Engineer: The target is the AIG1-type G domain of mouse GTPase IMAP family member 8: TSTLRLLLLGKQGAGKSATGNTILGKAVFESKFSDHMVTDRCQSESVSVRGKQVIVIDTPDLFSSLSCSEVRQQNLKQCLELLADDHCVLLLVTPIGHYTEEDRETIEGIWGKIGPKAYRHMIVVFTREDELDEDSLWNYIESKESLKELIKNIGSRRCCTFNNKADKKQRELQVFKLLDAIELLMMESPEPYFEPLKMESS

The starting minibinder is: MSRLDRLFYRASVYLEERLDHREVWRYMNYRLELRLLGFFDDDDLDDDEVLEKIEEAFEYLREKYGKKFKRYEREFREFLKEYRRR

Backbone model:
């Protein structure tokens, strides 16, 4: 049985846990969190989807300035090493309309720490709390230099939107769109995924 | 992946070189809608049946989206000309 690993990246409050729960079809990450701050360790949950085991890995903020640079780099390296044996996708979860310094740091940290090889495994999930039409989404993306650079590198075929508060039918459609994008990414990235994810250790 | 699904995927690669990011994103949404409606479900289509299904898909999208779909239909047909060079 092939296994797919989805590494959720992004700041706290970007909707990572809610996005993970939407992907899994159940509210498992909510039951694993306490009000107590996590010790910067990755947490995972699995589900079987269409004959494939899917492991969703939720991460602490790996690129923010809240912890020292050495700790962030070690945590990132450890999380990426969890992906070594399986096909992997980096899901960058970032909110629409609430673009913060932490969001910028996360995006730029990915560019600076992981480099362009990681983009081959990346899909961006834009999270939102209200309705957003197509023009509003793209106007938002075009208004932020770091987002424009990201899309230039990964392409719009690897962009998804999630409204985790939408009704069940809409959430299921959002997941189907994401799964379709993942399938296409896997077709386009035949190389061993661990080597691109370990480029900084060279 | 069915034959038709693969064709529409290959078209997305072709279109990425010709359309901007917003337009490619819209094409991917059209493709996804066709997939959800079952247009890509049949694996055993011959060449004529593939073309017939493409026309059915275009008719659906044209009726639903009108002029917004027209540019994508034109670009897809250019892709088909290159794809069918045998």
């Amino acid at each position: 049985t092939s296994t797919l690993r989805l590494l959720l990246l992004g700041k706290q409050g970007a909707g990572k846990s809610a996005t993970g729960n939407t992907i899994l079809g159940k509210a498992v990450f909510e039951s694993k969190f306490s009000d107590h701050m996590v010790t910067d360790r990755c947490q995972s949950e699995s589900v079987s989807v269409r004959g494939k085991q899917v492991i969703v890995i939720d991460t602490p903020d790996l690129f923010s300035s809240l912890s020292c640079s050495e700790v962030r780099q070690q945590n990132l390296k450890q999380c990426l090493e969890l992906l070594a044996d399986d096909h992997c996708v980096l899901l960058l979860v970032t909110p629409i309309g609430h673009y913060t310094e932490e969001d910028r740091e996360t995006i730029e940290g990915i560019w600076g720490k992981i480099g362009p090889k990681a983009y081959r495994h990346m899909i961006v999930v834009f999270t939102r709390e209200d309705e957003l039409d197509e023009d509003s989404l793209w106007n938002y993306i075009e208004s932020k230099e770091s987002l424009k650079e990201l899309i230039k590198n990964i392409g719009s075929r690897r962009c998804c939107t999630f409204n985790n508060k939408a009704d069940k039918k809409q959430r299921e459609l959002q997941v189907f769109k994401l799964l379709d994008a993942i399938e296409l990414l896997m077709m386009e990235s035949p190389e061993p995924y661990f080597e691109p994810l370990k480029m900084e250790s060279s | 992946m069915s034959r038709l699904d693969r064709l529409f995927y290959r078209a997305s690669v072709y279109l990425e070189e010709r359309l901007d990011h917003r337009e490619v994103w819209r094409y991917m949404n059209y493709r996804l809608e066709l997939r959800l409606l079952g247009f890509f479900d049949d694996d055993d289509l011959d060449d004529d049946e593939v073309l017939e299904k493409i026309e059915e898909a275009f008719e659906y999208l044209r009726e639903k989206y009108g002029k917004k779909f027209k540019r994508y239909e034109r670009e897809f047909r250019e892709f088909l000309k290159e794809y069918r060079r045998r």

Analyst: All structures and outcomes here are model predictions, untested by experiment.

Engineer: Binder Y9, in helix 1, rests on target L184, M187 and E188, hydrogen-bonding to E188. H21, in helix 2, touches target W138, I151 and S156, with a backbone hydrogen bond to S156. Does Y9Q/H21Y improve binding, or is it a liability?

Analyst: It's a large predicted liability, and the binder can no longer be placed reliably. Losing one ring or enlarging the other could spoil the fit, but the two effects can't be separated.

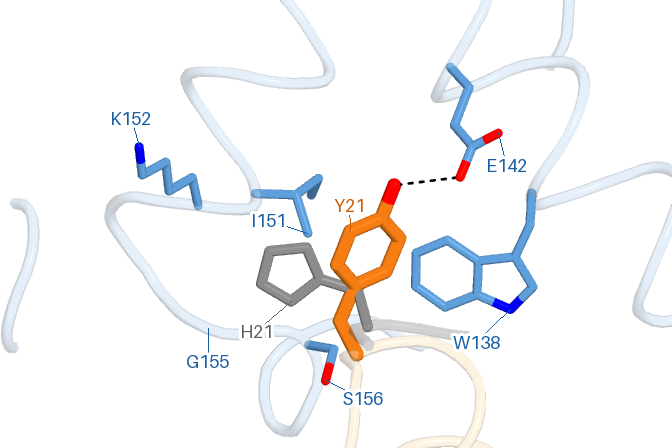
H21Y is shown with the old side chain gray, the new one orange, and target residues including W138, I151 and S156 blue. The close-ups each come from a single predicted structure, whose polar contacts are dashed; the text follows the consensus of the predictions, so the two can differ.

Engineer: Binder M1, in a loop, touches target M187. I'm curious whether M1Y leaves the target bound more firmly than the starting design does.

Analyst: No, less firmly, as modelled. Tyrosine keeps M187 and adds packing and a hydrogen bond with target E183, so the contacts don't explain the decline.

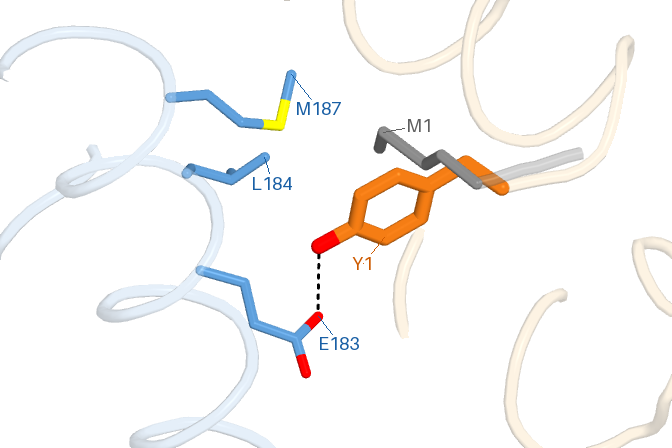
M1Y is shown with target E183, L184 and M187.

Engineer: Binder W25, in helix 2, lies against target E134, L137, W138 and S156. Relative to the start, would W25V be expected to raise or lower binding?

Analyst: Lower it sharply, most likely. Valine keeps only W138 and S156, and is probably too short to span this patch.

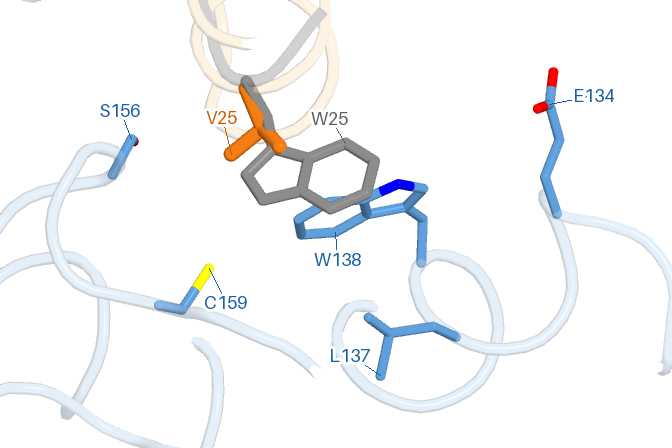
W25V is shown with target E134, L137, W138 and S156.

Engineer: Binder R31, in helix 2, forms a salt bridge with target D180 and touches L184. Does R31W help or hurt?

Analyst: It hurts predicted binding badly. Tryptophan keeps L184 but loses the bridge, and binder L32 slips off target F176 and D180. Bulk seems a poor replacement for charge here.

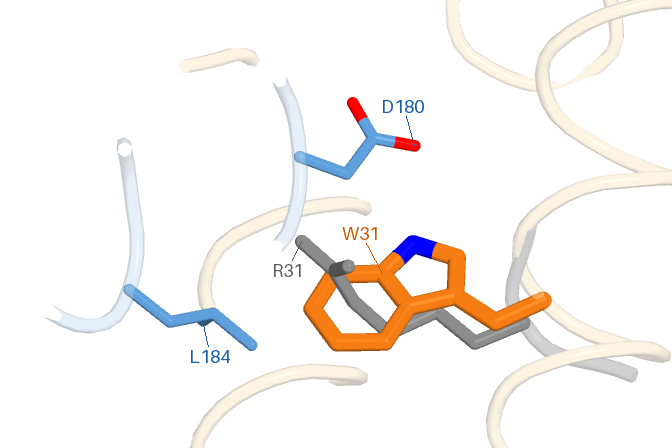
R31W is shown with target D180 and L184.

Engineer: Binder W25 covers the patch around target W138, while L32, further along helix 2, meets target F176, K177 and D180. Does W25Y/L32Y hold the target more firmly?

Analyst: No, about as firmly in the prediction, so the start remains the working design. Y25 trades target S156 for C159. Y32 keeps leucine's partners and hydrogen-bonds to the target backbone at L173 and K177, but binder R31 loses its bridge to D180. Gains and losses may cancel.

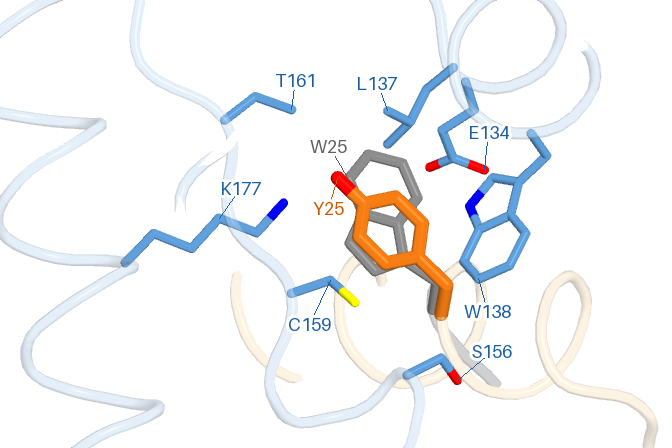
W25Y is shown with target E134, L137, W138 and C159.

Engineer: Binder V13, in helix 1, only grazes target R157 and E188, and N29, in helix 2, just reaches target K177. Would V13I/N29Q raise or lower binding?

Analyst: Raise it, the model predicts, and this variant becomes the working design. I13 skims R157 and Q29 skims K177, while binder L32 loses target F176, so contacts don't account for the gain. Both new residues generally suit helices better, which may help, but neither can be credited alone.

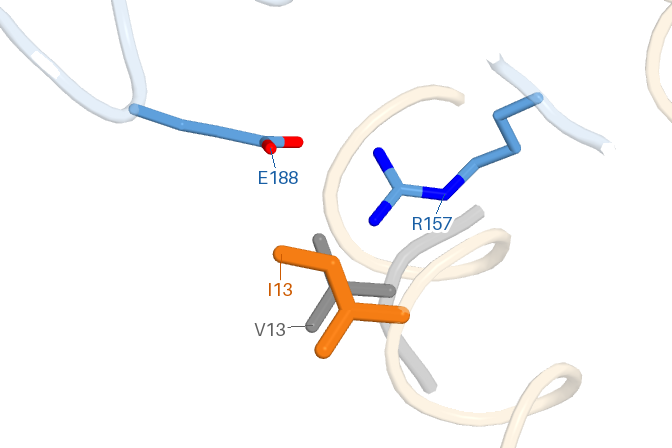
V13I is shown with target R157 and E188.

Engineer: In helix 2, binder R22 leans on target W138 and pairs with E142, while binder R26 packs and pairs with target E134. Is R22S/R26Y an improvement or a liability?

Analyst: A predicted liability. S22 still touches W138, and Y26 touches E134 and hydrogen-bonds to target D135, but both salt bridges go and binder W25 loses several contacts. Removing two positive charges probably suits this acidic stretch poorly.

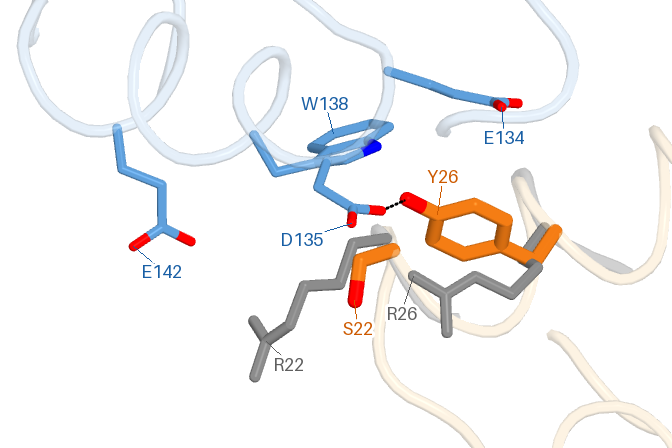
R22S/R26Y is shown with target E134, D135, W138 and E142.

Engineer: Binder W25 now hydrogen-bonds to the backbone of target C159, besides covering E134, L137, W138 and S156. Does W25K leave the target more firmly bound than the working design does?

Analyst: No, far less firmly by prediction, and no dependable bound arrangement emerges. A flexible, charged lysine presumably can't replace a broad ring against L137 and W138.

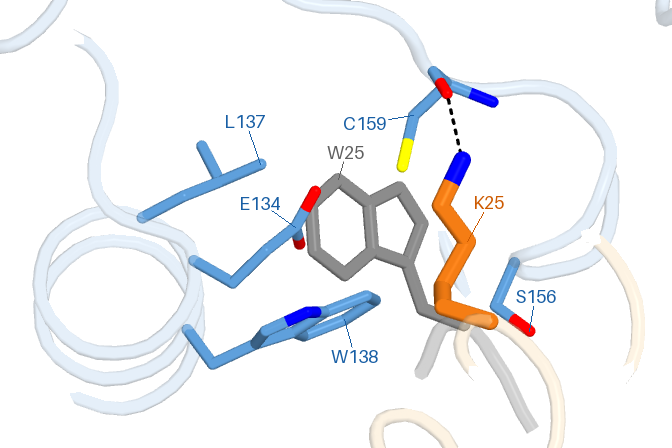
W25K is shown with target E134, L137, W138, S156 and C159.

Engineer: Binder L36, in helix 2, sits against target F176. Which way would L36A move binding?

Analyst: Slightly down, in the model. Alanine still reaches F176, though it probably buries less of the ring.

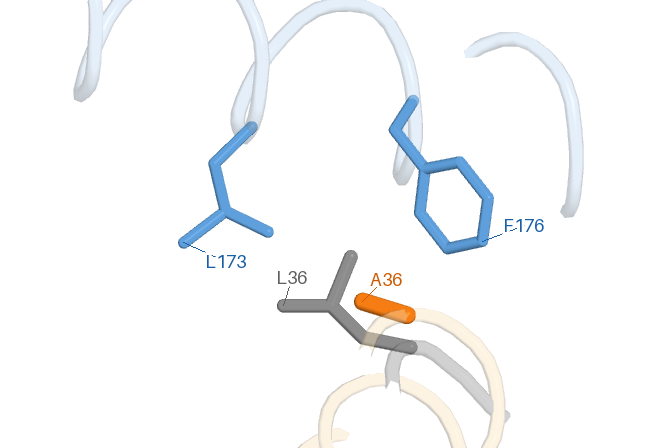
L36A is shown with target L173 and F176.

Engineer: Binder M1 touches target M187, and Y9 lies across target L184, M187 and E188. Does M1Y/Y9L improve binding or impair it?

Analyst: It's predicted to impair it greatly. Y1 touches target E183 and hydrogen-bonds to L179 and D180. L9 meets target D180, E183, L184 and M187, but the hydrogen bond to E188 is gone, and binder R26, M28 and L32 each lose packing. The binder may be shifting at helix 2's expense. M1Y is unfavorable alone in the starting design, so Y9L can't take all the blame.

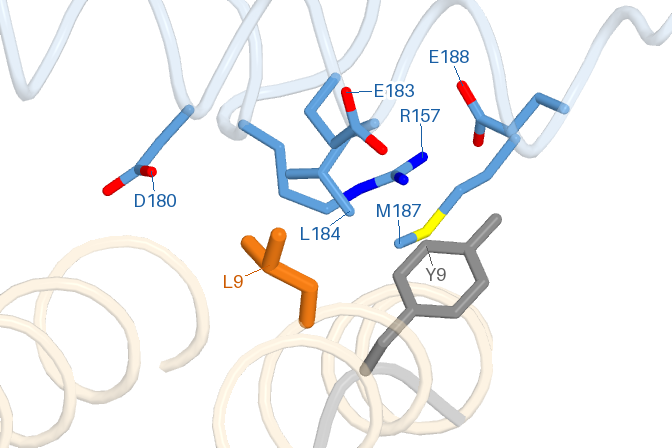
Y9L is shown with target D180, E183, L184, M187 and E188.

Engineer: Binder W25 has its patch around target W138 and its hydrogen bond to C159. I'm curious whether W25Y alone gives a firmer hold than the working design.

Analyst: Yes, a firmer predicted hold, and the substitution joins V13I/N29Q. Y25 lies against target E134, L137, W138 and C159 without that hydrogen bond, so the smaller ring may simply fit better. The neutral W25Y/L32Y result could reflect either L32Y or the absence of V13I/N29Q.

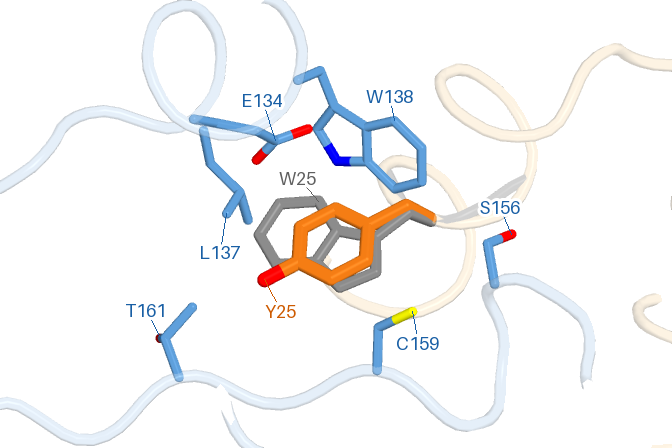
W25Y is shown with target E134, L137, W138 and C159.

Engineer: Binder E16, in helix 1, lies along target R157 and forms a salt bridge with it. Is E16Y a benefit or a liability?

Analyst: A severe liability in the prediction, leaving the binder's position uncertain. Tyrosine lacks the negative charge, which suggests that the pairing with R157 is an anchor.

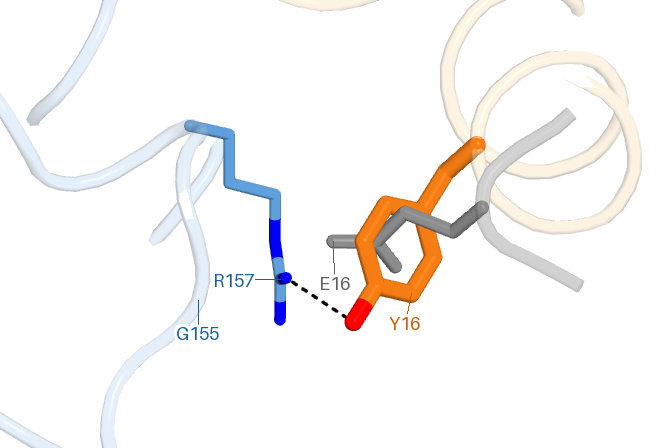
E16Y is shown with target G155 and R157.

Engineer: Binder L32 currently touches just target K177 and D180. Would L32F be expected to raise or lower binding?

Analyst: Raise it slightly, most likely, and it enters the working design. F32 keeps both partners and reaches target F176, while binder L36 gains target L173. Binder R35 loses a salt bridge to target E183 but also escapes the like charge of target R50. The added hydrophobic packing plausibly tips the balance.

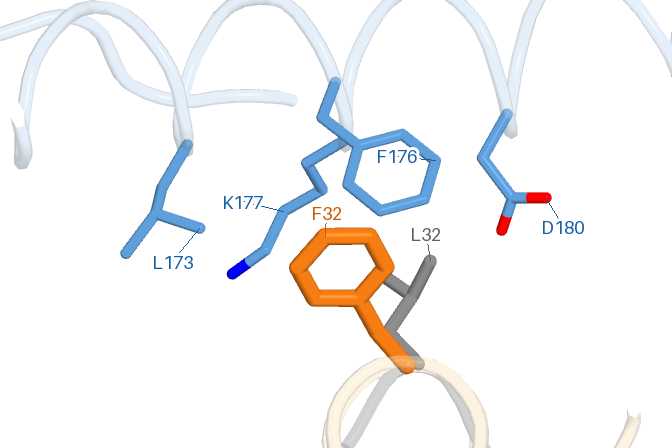
L32F is shown with target L173, F176, K177 and D180.

Engineer: Binder M1 still rests on target M187. Does M1H help or hurt?

Analyst: Neither; it's predicted to be neutral, so methionine stays. Histidine touches M187 too, suggesting that this contact doesn't require methionine.

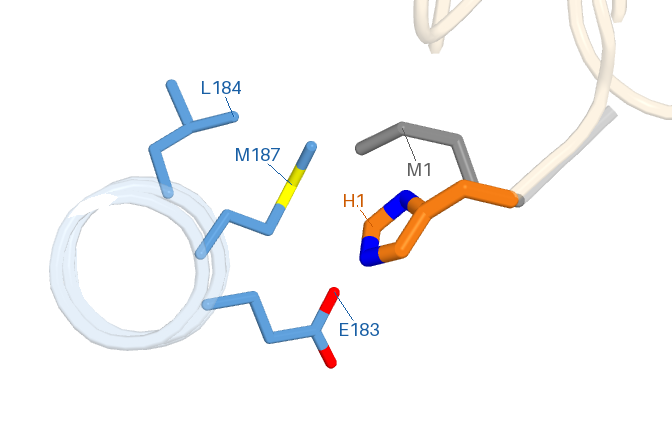
M1H is shown with target E183, L184 and M187.

Engineer: Binder R22 now forms salt bridges with target D135 and E142, hydrogen-bonds to N139 and leans on W138. Is the target held more firmly with R22W?

Analyst: No, less firmly, as computed. Tryptophan touches target E134, D135 and W138 but makes none of those polar bonds, and binder Y25 loses W138. Arginine's charge and reach probably matter more than extra surface.

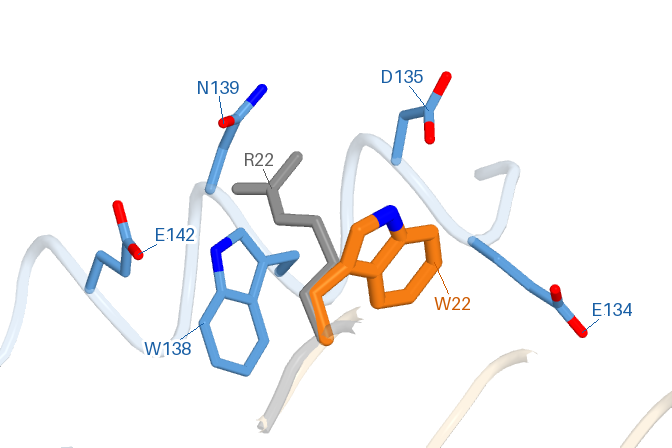
R22W is shown with target E134, D135, W138, N139 and E142.

Engineer: Binder R26 has packing and a salt bridge with target E134. Would R26H raise or lower binding?

Analyst: Neither; expected binding is about unchanged, and arginine stays. Histidine hydrogen-bonds to E134, apparently an adequate replacement for the bridge.

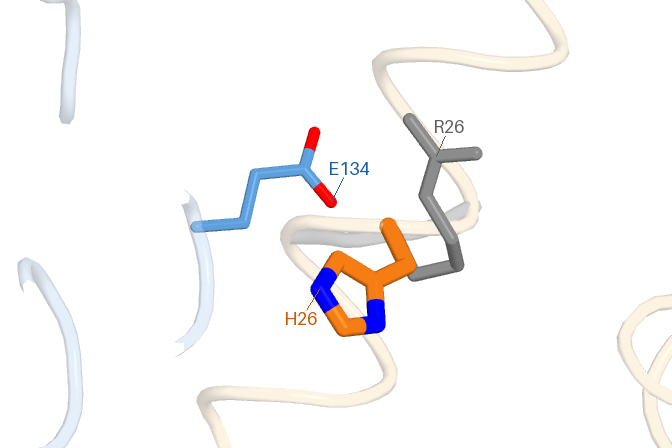
R26H is shown with target E134.

Engineer: Binder Y25 contacts target E134, L137, W138 and C159, with a backbone hydrogen bond to S156. Does Y25F improve binding, or is it a liability?

Analyst: Neither, the model suggests, so tyrosine stays. Phenylalanine preserves all those contacts, implying that the hydroxyl adds little.

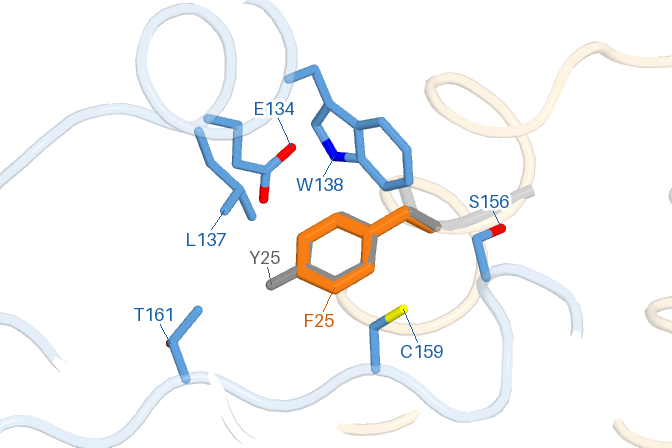
Y25F is shown with target E134, L137, W138, S156 and C159.

Engineer: Which design comes out best overall?

Analyst: The one carrying V13I/W25Y/N29Q/L32F, with a confidently modelled interface and far better predicted binding than the start: MSRLDRLFYRASIYLEERLDHREVYRYMQYRFELRLLGFFDDDDLDDDEVLEKIEEAFEYLREKYGKKFKRYEREFREFLKEYRRR

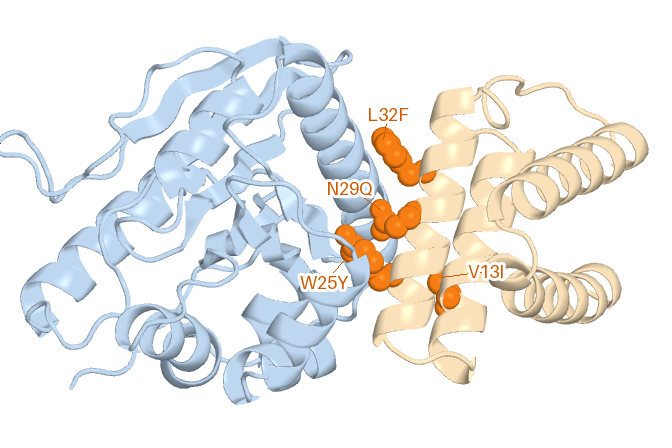
The final complex is shown with the target pale blue, the binder pale orange and the substituted side chains as orange spheres.

Engineer: What does this target want from a binder?

Analyst: The predictions favor ring packing along helix 2, supported by matched charges. Binder position 25 does best with tyrosine or phenylalanine against target L137, W138 and C159; tryptophan is less suitable, and valine and lysine are poor. Near target F176, phenylalanine at binder position 32 and leucine at 36 offer small advantages. I13 with Q29 helps as a pair, for uncertain reasons.

They also favor keeping binder E16 opposite target R157, binder R22 opposite target D135 and E142, and binder R31 opposite target D180. Avoid swapping those charges for aromatic bulk. Binder Y9 and H21 look worth preserving, though the evidence comes only from paired substitutions. Positions 1 and 26 tolerate histidine, but avoid tyrosine at 1, where added contacts come with weaker predicted binding.